Nanobody variants against a DUF1825 domain-containing protein

Target, the DUF1825 domain-containing protein: MSFFQSELVRGDIQEMIELQQFCFRSAMNFVLLNDERKLDYIDKLELLIEKQKLFHFRIKLSEDPEAKSVLESMKQGIVMLGATPDMTIEEMFDELLEKVVVMRQQLEAKG

Starting nanobody, numbered sequentially rather than by an antibody scheme: DVQLVESGGGLVQPGGSLRLSCAASGDIFSILVMGWYRQAPGKQRELVATISKGGSTDYADSVKGRFTISRDNAKNTVYLQMNSLRPEDTAVYYCNALLLGGGLLFGEYWGQGTLVTVSS

Folding the sequences together gives this model.
């Protein structure tokens, strides 16, 4: 059974998909959100990025050859999306989390 | 975006055979798992079979030895060969795919379903 056929792994992926959908809808309507809903969006975005980072770590630690193959494909896919070849996936997630911190600070400073 | 299109359903007599096909198309980076679920009237949707990118298969006990799942990775297509069909196999069969999209985000997709009726 592949790493991706596990019910636990599929459940984690489904949670990330639900957060992805929420965050996409919120981002499209951000200007219309009141401060409470903007903070909720920022909280969910942070949670999504943290879950993606943890899930990447689980892939990295897996001994399943299919998981390792997916990890290598993801590394190459990030370069195709514009990352430099030496940027790690962990560095990308850390940069995204830093941006979320700035977004939260900017919203709180306005309040 | 991603679409799954099933085909091959129909009416068949007990003991007969059918072959279902499901093709995935759209903004796909990598398909991780494809498979078939089914739902009979008044029942919950249940797993029938899945196959991983590397060919690892998983079957429900009720179909082992009668159904065979296979995959053509070049066509992003999964097949379900259903032999020795029984009235209890009557259901709408749904294709499912777990994948990475073109933006490297996970997605799970379902087809519209294809009806299989096993009846004399």
């Amino acid at each position: 059974m592949s790493f991706f056929q596990s019910e636990l792994v599929r459940g984690d992926i489904q949670e990330m998909i639900e957060l992805q959908q929420f965050c996409f809808r919120s981002a499209m309507n951000f200007v219309l959100l009141n401060d409470e809903r903007k903070l909720d969006y920022i909280d969910k975005l942070e949670l999504l990025i943290e879950k993606q980072k943890l899930f990447h770590f689980r892939i990295k630690l897996s001994e399943d050859p299919e998981a390792k193959s997916v990890l290598e494909s993801m590394k190459q896919g990030i370069v195709m999306l514009g990352a430099t070849p030496d940027m790690t996936i962990e560095e990308m997630f850390d940069e995204l989390l830093e941006k979320v911190v700035v977004m939260r600070q900017q919203l709180e400073a306005k309040g | 975006d991603v679409q799954l299109v099933e085909s091959g359903g129909g009416l068949v007599q007990p003991g007969g055979s059918l072959r279902l096909s499901c093709a995935a198309s759209g903004d796909i980076f990598s398909i991780l798992v494809m498979g078939w679920y089914r739902q009979a009237p008044g029942k919950q949707r249940e797993l029938v079979a899945t196959i991983s990118k590397g060919g690892s298969t998983d079957y429900a006990d009720s179909v082992k030895g009668r159904f065979t799942i296979s995959r053509d990775n070049a066509k992003n297509t999964v097949y379900l060969q259903m032999n020795s069909l029984r009235p209890e196999d009557t259901a709408v069969y749904y294709c499912n795919a777990l994948l990475l999209g073109g933006g490297l985000l996970f997605g799970e997709y379902w087809g519209q379903g294809t009806l299989v009726t096993v009846s004399s």

All structures and effects on binding here are a model's predictions, presumably reasonable but never measured.

1. T50W+L104W was predicted to be very harmful compared with the starting nanobody, the first template. In that design, T50 in CDR2 hydrogen-bonded to target Q5, and L104 in CDR3 lay against target G77, I78 and L81. The variant could not be placed reliably on the target. Either tryptophan might have been too bulky, but the pair did not reveal which.

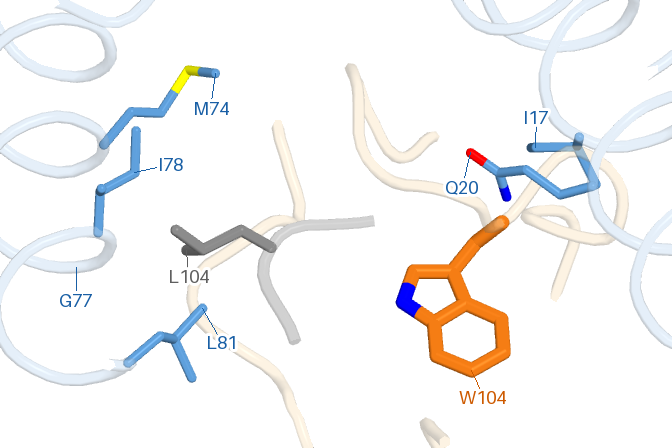
L104W overlaid on the template's pose, with the old side chain gray, the new one orange, and target residues including G77, I78 and L81 blue. Throughout, dashed lines are the polar contacts of just the one model drawn; the discussion ignores those that don't recur across predictions.

2. L32F+L98M gave a large predicted loss. L32 in CDR1 had rested on target F4 and V70, and L98 in CDR3 on target R10 and I13. No trustworthy binding mode emerged. Both replacements were still hydrophobic, so shape may have mattered at one or both sites.

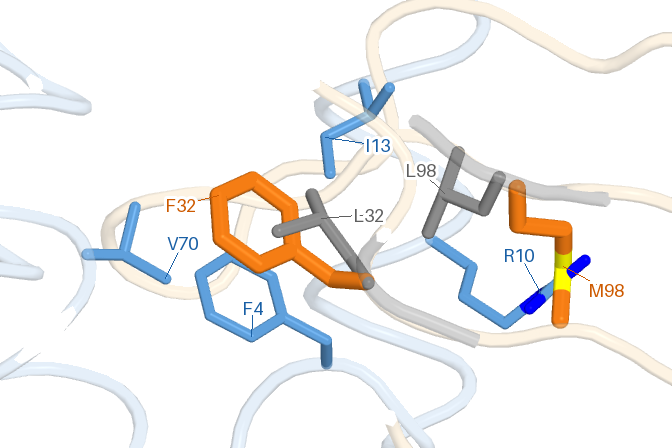
L32F+L98M overlaid on the template's pose, with target F4, R10, I13 and V70.

3. L104W+L105F+G107A+E108D, all in CDR3, was predicted to be helpful and became the template. Where leucine had met target G77, I78 and L81, W104 reached F55, H56, M74, I78, I89 and F93 and made a backbone hydrogen bond to Q52. F105 kept the contact with target Q20, A107 still only grazed target I17, and D108 traded a salt bridge to target R10 for packing on I17. In CDR1, F29 left target S73 and G77, and L32 left V70. The indole's reach into a largely hydrophobic pocket was the likeliest benefit, which cast suspicion on T50W in variant 1.

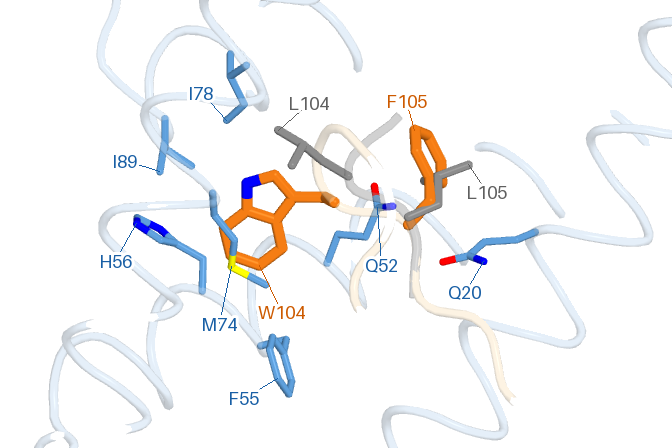
L104W+L105F with target Q20, Q52, F55, H56, M74, I78 and I89.

4. I51Y+S52T+G54W+N96Y was predicted to be harmless but no improvement, and the template stayed. In CDR2, Y51 remained marginal to target Q5, T52 preserved serine's hydrogen bond to target E66, and W54 replaced a backbone bond to E66 with packing on E66, S69 and V70. In CDR3, Y96 gave up asparagine's bond to target R10. Nanobody L32 and V33 also slipped off target F4, while S56 gained a bond to E66. The gains and losses may simply have cancelled.

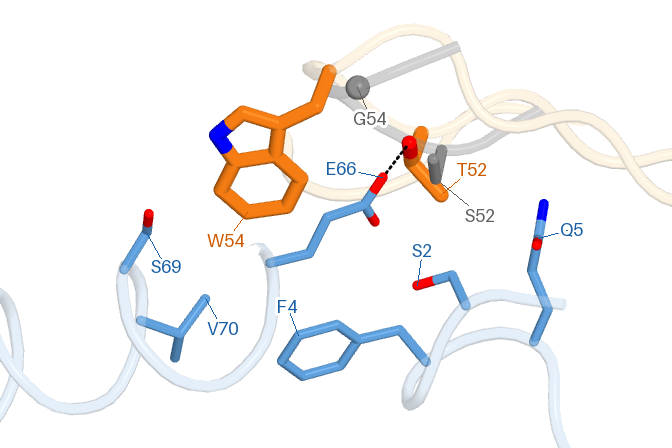
S52T+G54W with target F4, Q5, E66, S69 and V70.

5. I28T+T57I made essentially no predicted difference and was not kept. Position 28 in CDR1 had no lasting target contact with either side chain, and position 57 in CDR2 only brushed target Q5. Nanobody S56 picked up packing on target M1 and D108 a salt bridge to R10, without evident benefit. Both mutated sites were probably too peripheral to matter much.

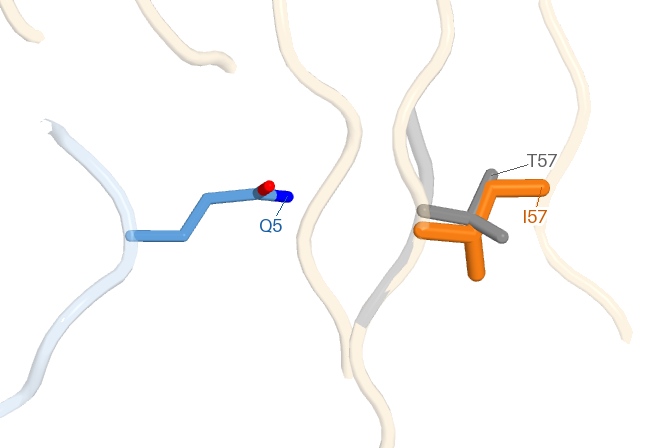
T57I beside target Q5.

6. With G103M+F106L in CDR3, the predicted loss was large. F106 had packed against target I13, M16, I17, F55 and M74 while its backbone bonded to Q20, and leucine retained only F55. M103 lacked even glycine's light touch on target M74, G77 and L81. Nanobody W104 also lost target H56, M74 and I89. Removing the ring plausibly underfilled a hydrophobic site, though replacing the flexible glycine could have disturbed the loop too.

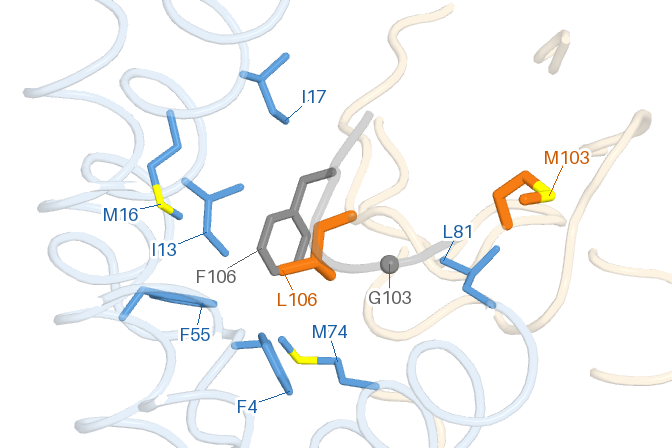
G103M+F106L with target I13, M16, I17, F55, M74 and L81.

7. L32H+F106Y was predicted to be strongly harmful. H32 sat on target V70, whereas leucine had been on F4. Y106 kept most of phenylalanine's contacts, including the backbone bond to target Q20, but lost M74, and nanobody W104 lost target H56. These modest changes hardly explained so large a drop. One possibility was the cost of placing a hydroxyl or an imidazole against nonpolar surfaces.

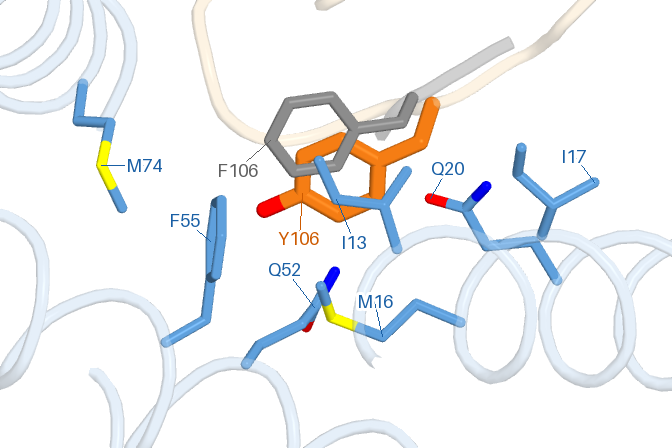
F106Y with target I13, M16, I17, Q20, F55 and M74.

8. G102L+G103S brought a large predicted loss. In the template, G102 had no stable contact and G103 skimmed target M74, G77 and L81. The nanobody now shifted on the target, with L102 against target L96 and S103 just reaching L81. Glycine allows backbone angles that other residues disfavor, so the CDR3 loop may have needed it at 103.

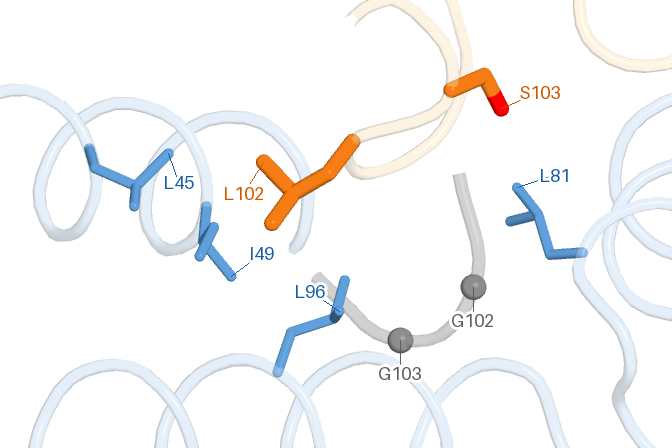
G102L+G103S, with the old binder overlaid on the new pose, near target L45, I49, L81 and L96.

9. S52W+K53S in CDR2 was predicted to be very harmful. S52 had packed on target Q5 and hydrogen-bonded to E66, which K53 only just reached. The variant had no dependable placement to inspect. Since threonine had kept that bond in variant 4, a reasonable inference was that position 52 suited a small hydroxyl side chain and had little room for an indole.

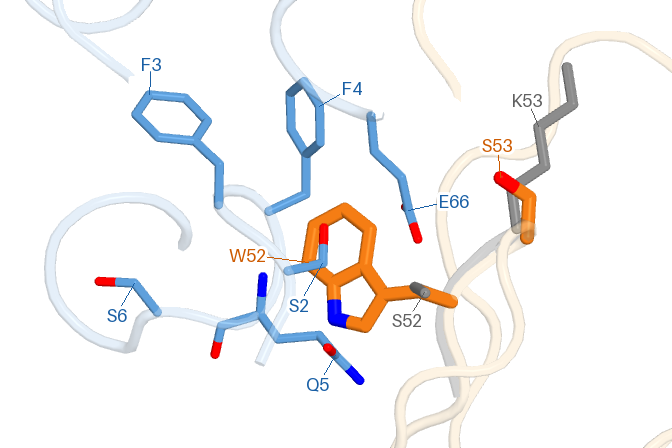
S52W+K53S overlaid on the template's pose, with target F4, Q5 and E66.

10. S52P+L100V+G103H+F106L also came out as a large predicted loss. It removed the hydroxyl that bonded to target E66, shortened the leucine on target M74, replaced the glycine near target G77 and L81, and took the ring away from target I13, M16, I17 and F55. The resulting complex was too uncertain to interpret, and no single mutation could be blamed.

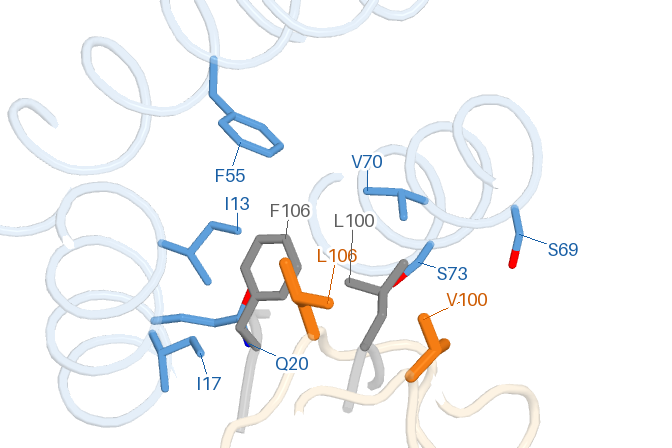
L100V+F106L with target I13, I17, Q20, F55, V70 and S73.

11. For K53D+D58N+F106A+D108N, the predicted harm was severe. In the template, K53 lay at the edge of target E66, D58 packed on target M1, D108 on target I17, and F106 in its hydrophobic site. The model found no convincing arrangement for the variant. Alanine would leave most of the phenylalanine's space empty, and an aspartate near E66 might have added charge repulsion.

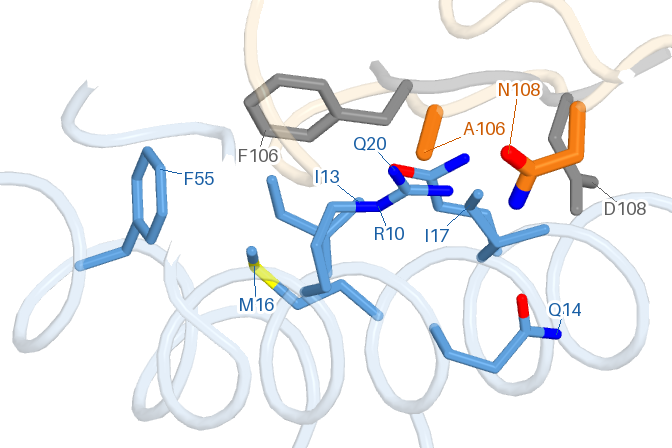
F106A+D108N overlaid on the template's pose, with target R10, I13, M16, I17, Q20 and F55.

12. L32M+G102S was predicted to be highly harmful. Methionine kept leucine's contact with target F4 and added V70, while position 102 held no steady contact as either glycine or serine. The contacts did not account for this loss, and the extra packing clearly had not guaranteed a better design.

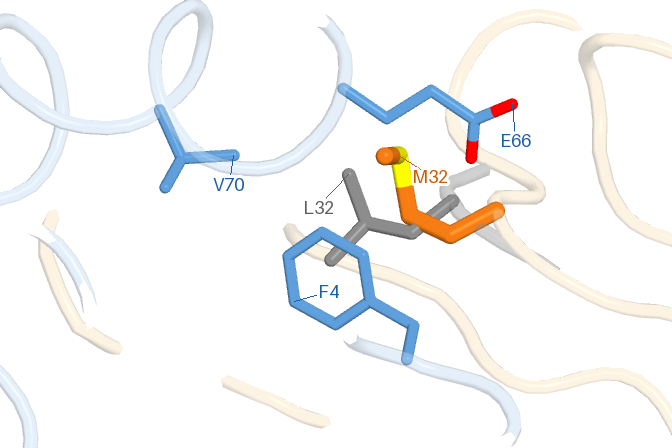
L32M with target F4, E66 and V70.

13. G101E+G102F produced a predicted gain and was carried forward as the template. Neither CDR3 glycine had held a contact. E101 still had none, but F102 packed on target M80. Aromatic rings pair well with methionine, so this was the likelier source of the gain, although an effect of E101 on the loop could not be excluded. Unlike variant 8, this one left G103 intact.

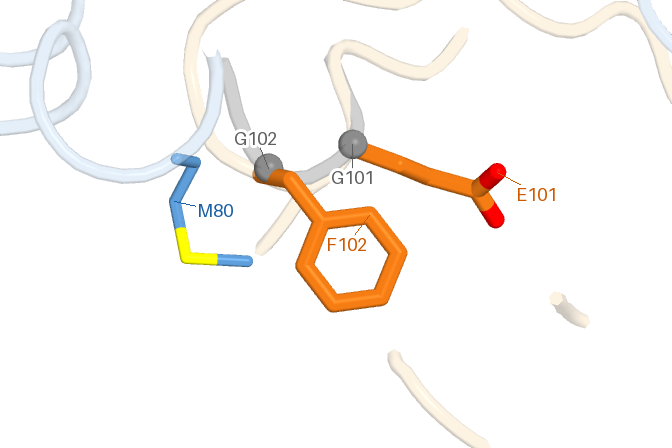
G101E+G102F with target M80.

14. M34T+L100N was predicted to be helpful and became the next template. Position 34 in CDR1 stayed clear of the target. L100 had by now been packing on target V70, which asparagine scarcely reached. Further along CDR3, W104 gained a backbone hydrogen bond to target Q20, and F105 moved from Q20 onto target M80. The benefit was probably indirect, through a better-seated loop, and could have come from either mutation.

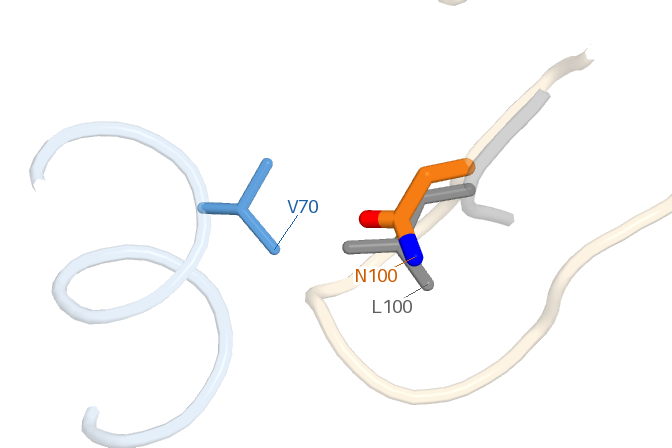
L100N beside target V70.

15. L32I+D108E was predicted to be harmless, with no real gain, so the template was unchanged. Isoleucine held on to target F4 but lost V70. Glutamate kept the salt bridge to target R10 that D108 made in this template, while dropping the packing on I17. Nanobody W104 lost its backbone bond to target Q20. Keeping a branched aliphatic residue and a negative charge apparently sufficed.

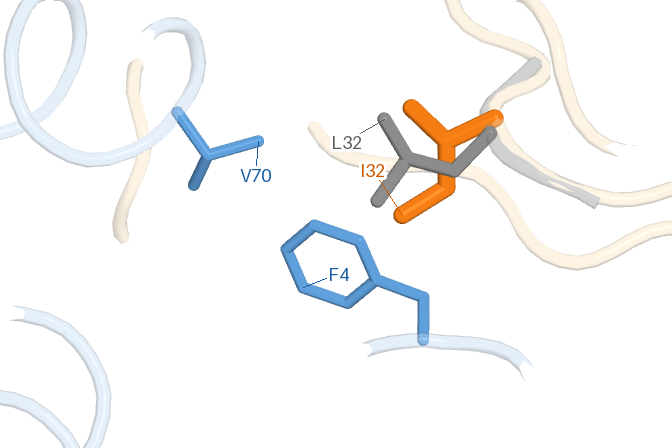
L32I with target F4 and V70.

16. L32I+F102Y+F105S+F106V led to a large predicted loss. I32 contacted target F4 and E66 in place of F4 and V70. Y102 left target M80 to hydrogen-bond with Q76, and S105 touched target M74 instead of M80 and L81. V106 kept target I13 and I17 but lost F4, M16, F55 and the bond to Q20. Nanobody S52 and G54 also lost their bonds to target E66, though K53 gained a salt bridge there. With L32I tolerated in variant 15, replacing the CDR3 phenylalanines was the probable cause.

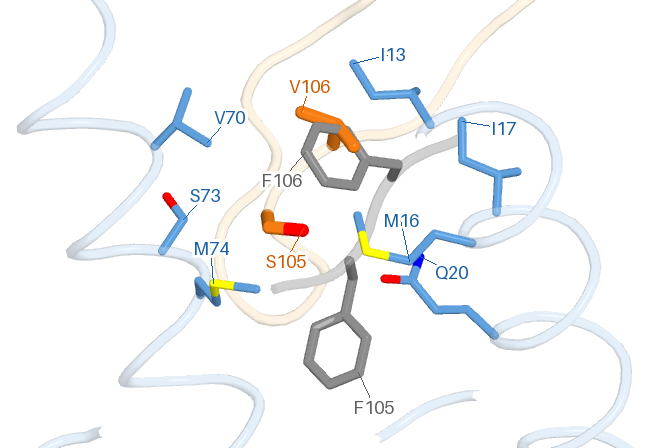
F105S+F106V with target I13, M16, I17, Q20 and M74.

17. L32S+T57I was predicted to be harmful, though less so than the other losses. Serine gave up leucine's packing on target F4 and V70 and merely brushed E66, while position 57 remained marginal to target Q5. Nanobody S56 gained a bond to the backbone of target S2, and W104 lost its bond to Q20. T57I had looked neutral in variant 5, so the missing hydrophobic side chain at 32 was the more likely reason.

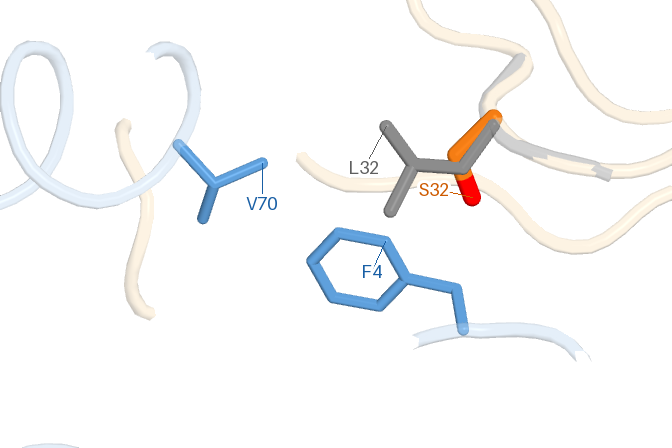
L32S with target F4 and V70.

The best design overall was variant 14, carrying M34T+L100N+G101E+G102F+L104W+L105F+G107A+E108D. It was predicted to be far better than the start, with a confidently modelled interface.

Final nanobody: DVQLVESGGGLVQPGGSLRLSCAASGDIFSILVTGWYRQAPGKQRELVATISKGGSTDYADSVKGRFTISRDNAKNTVYLQMNSLRPEDTAVYYCNALLNEFGWFFADYWGQGTLVTVSS

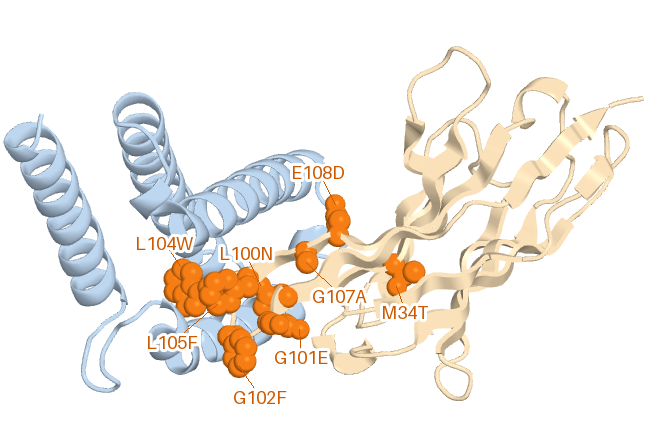
The final complex, with the target pale blue, the nanobody pale orange, and side chains that differ from the start as orange spheres.

Against this largely helical site, the predictions favored an aromatic CDR3. Nanobody W104 packed among target Q52, H56, M74, G77, I78, L81, I89, M92 and F93. F106 covered target F4, I13, M16, I17 and F55, and both residues bonded to target Q20 through their backbones. F102 and F105 added packing on target M80, with F105 also on L81.

Around that core, the predictions favored leucine or isoleucine at nanobody position 32 against target F4, serine or threonine at 52 for target E66, and an acid at 108 near target R10. The best design also retained V33 on target F4 and Q5, L98 on target R10 and I13, and hydrogen bonds from T50 and S56 to target Q5, G54 to E66, and N96 to R10.

The changes to avoid, by these predictions, were replacing nanobody F106, even with tyrosine, replacing G103, putting tryptophan at 50 or 52, and moving away from a branched aliphatic residue at 32. Every variant that did any of these was a predicted loss, although each carried other mutations too, so the individual preferences remain inferences.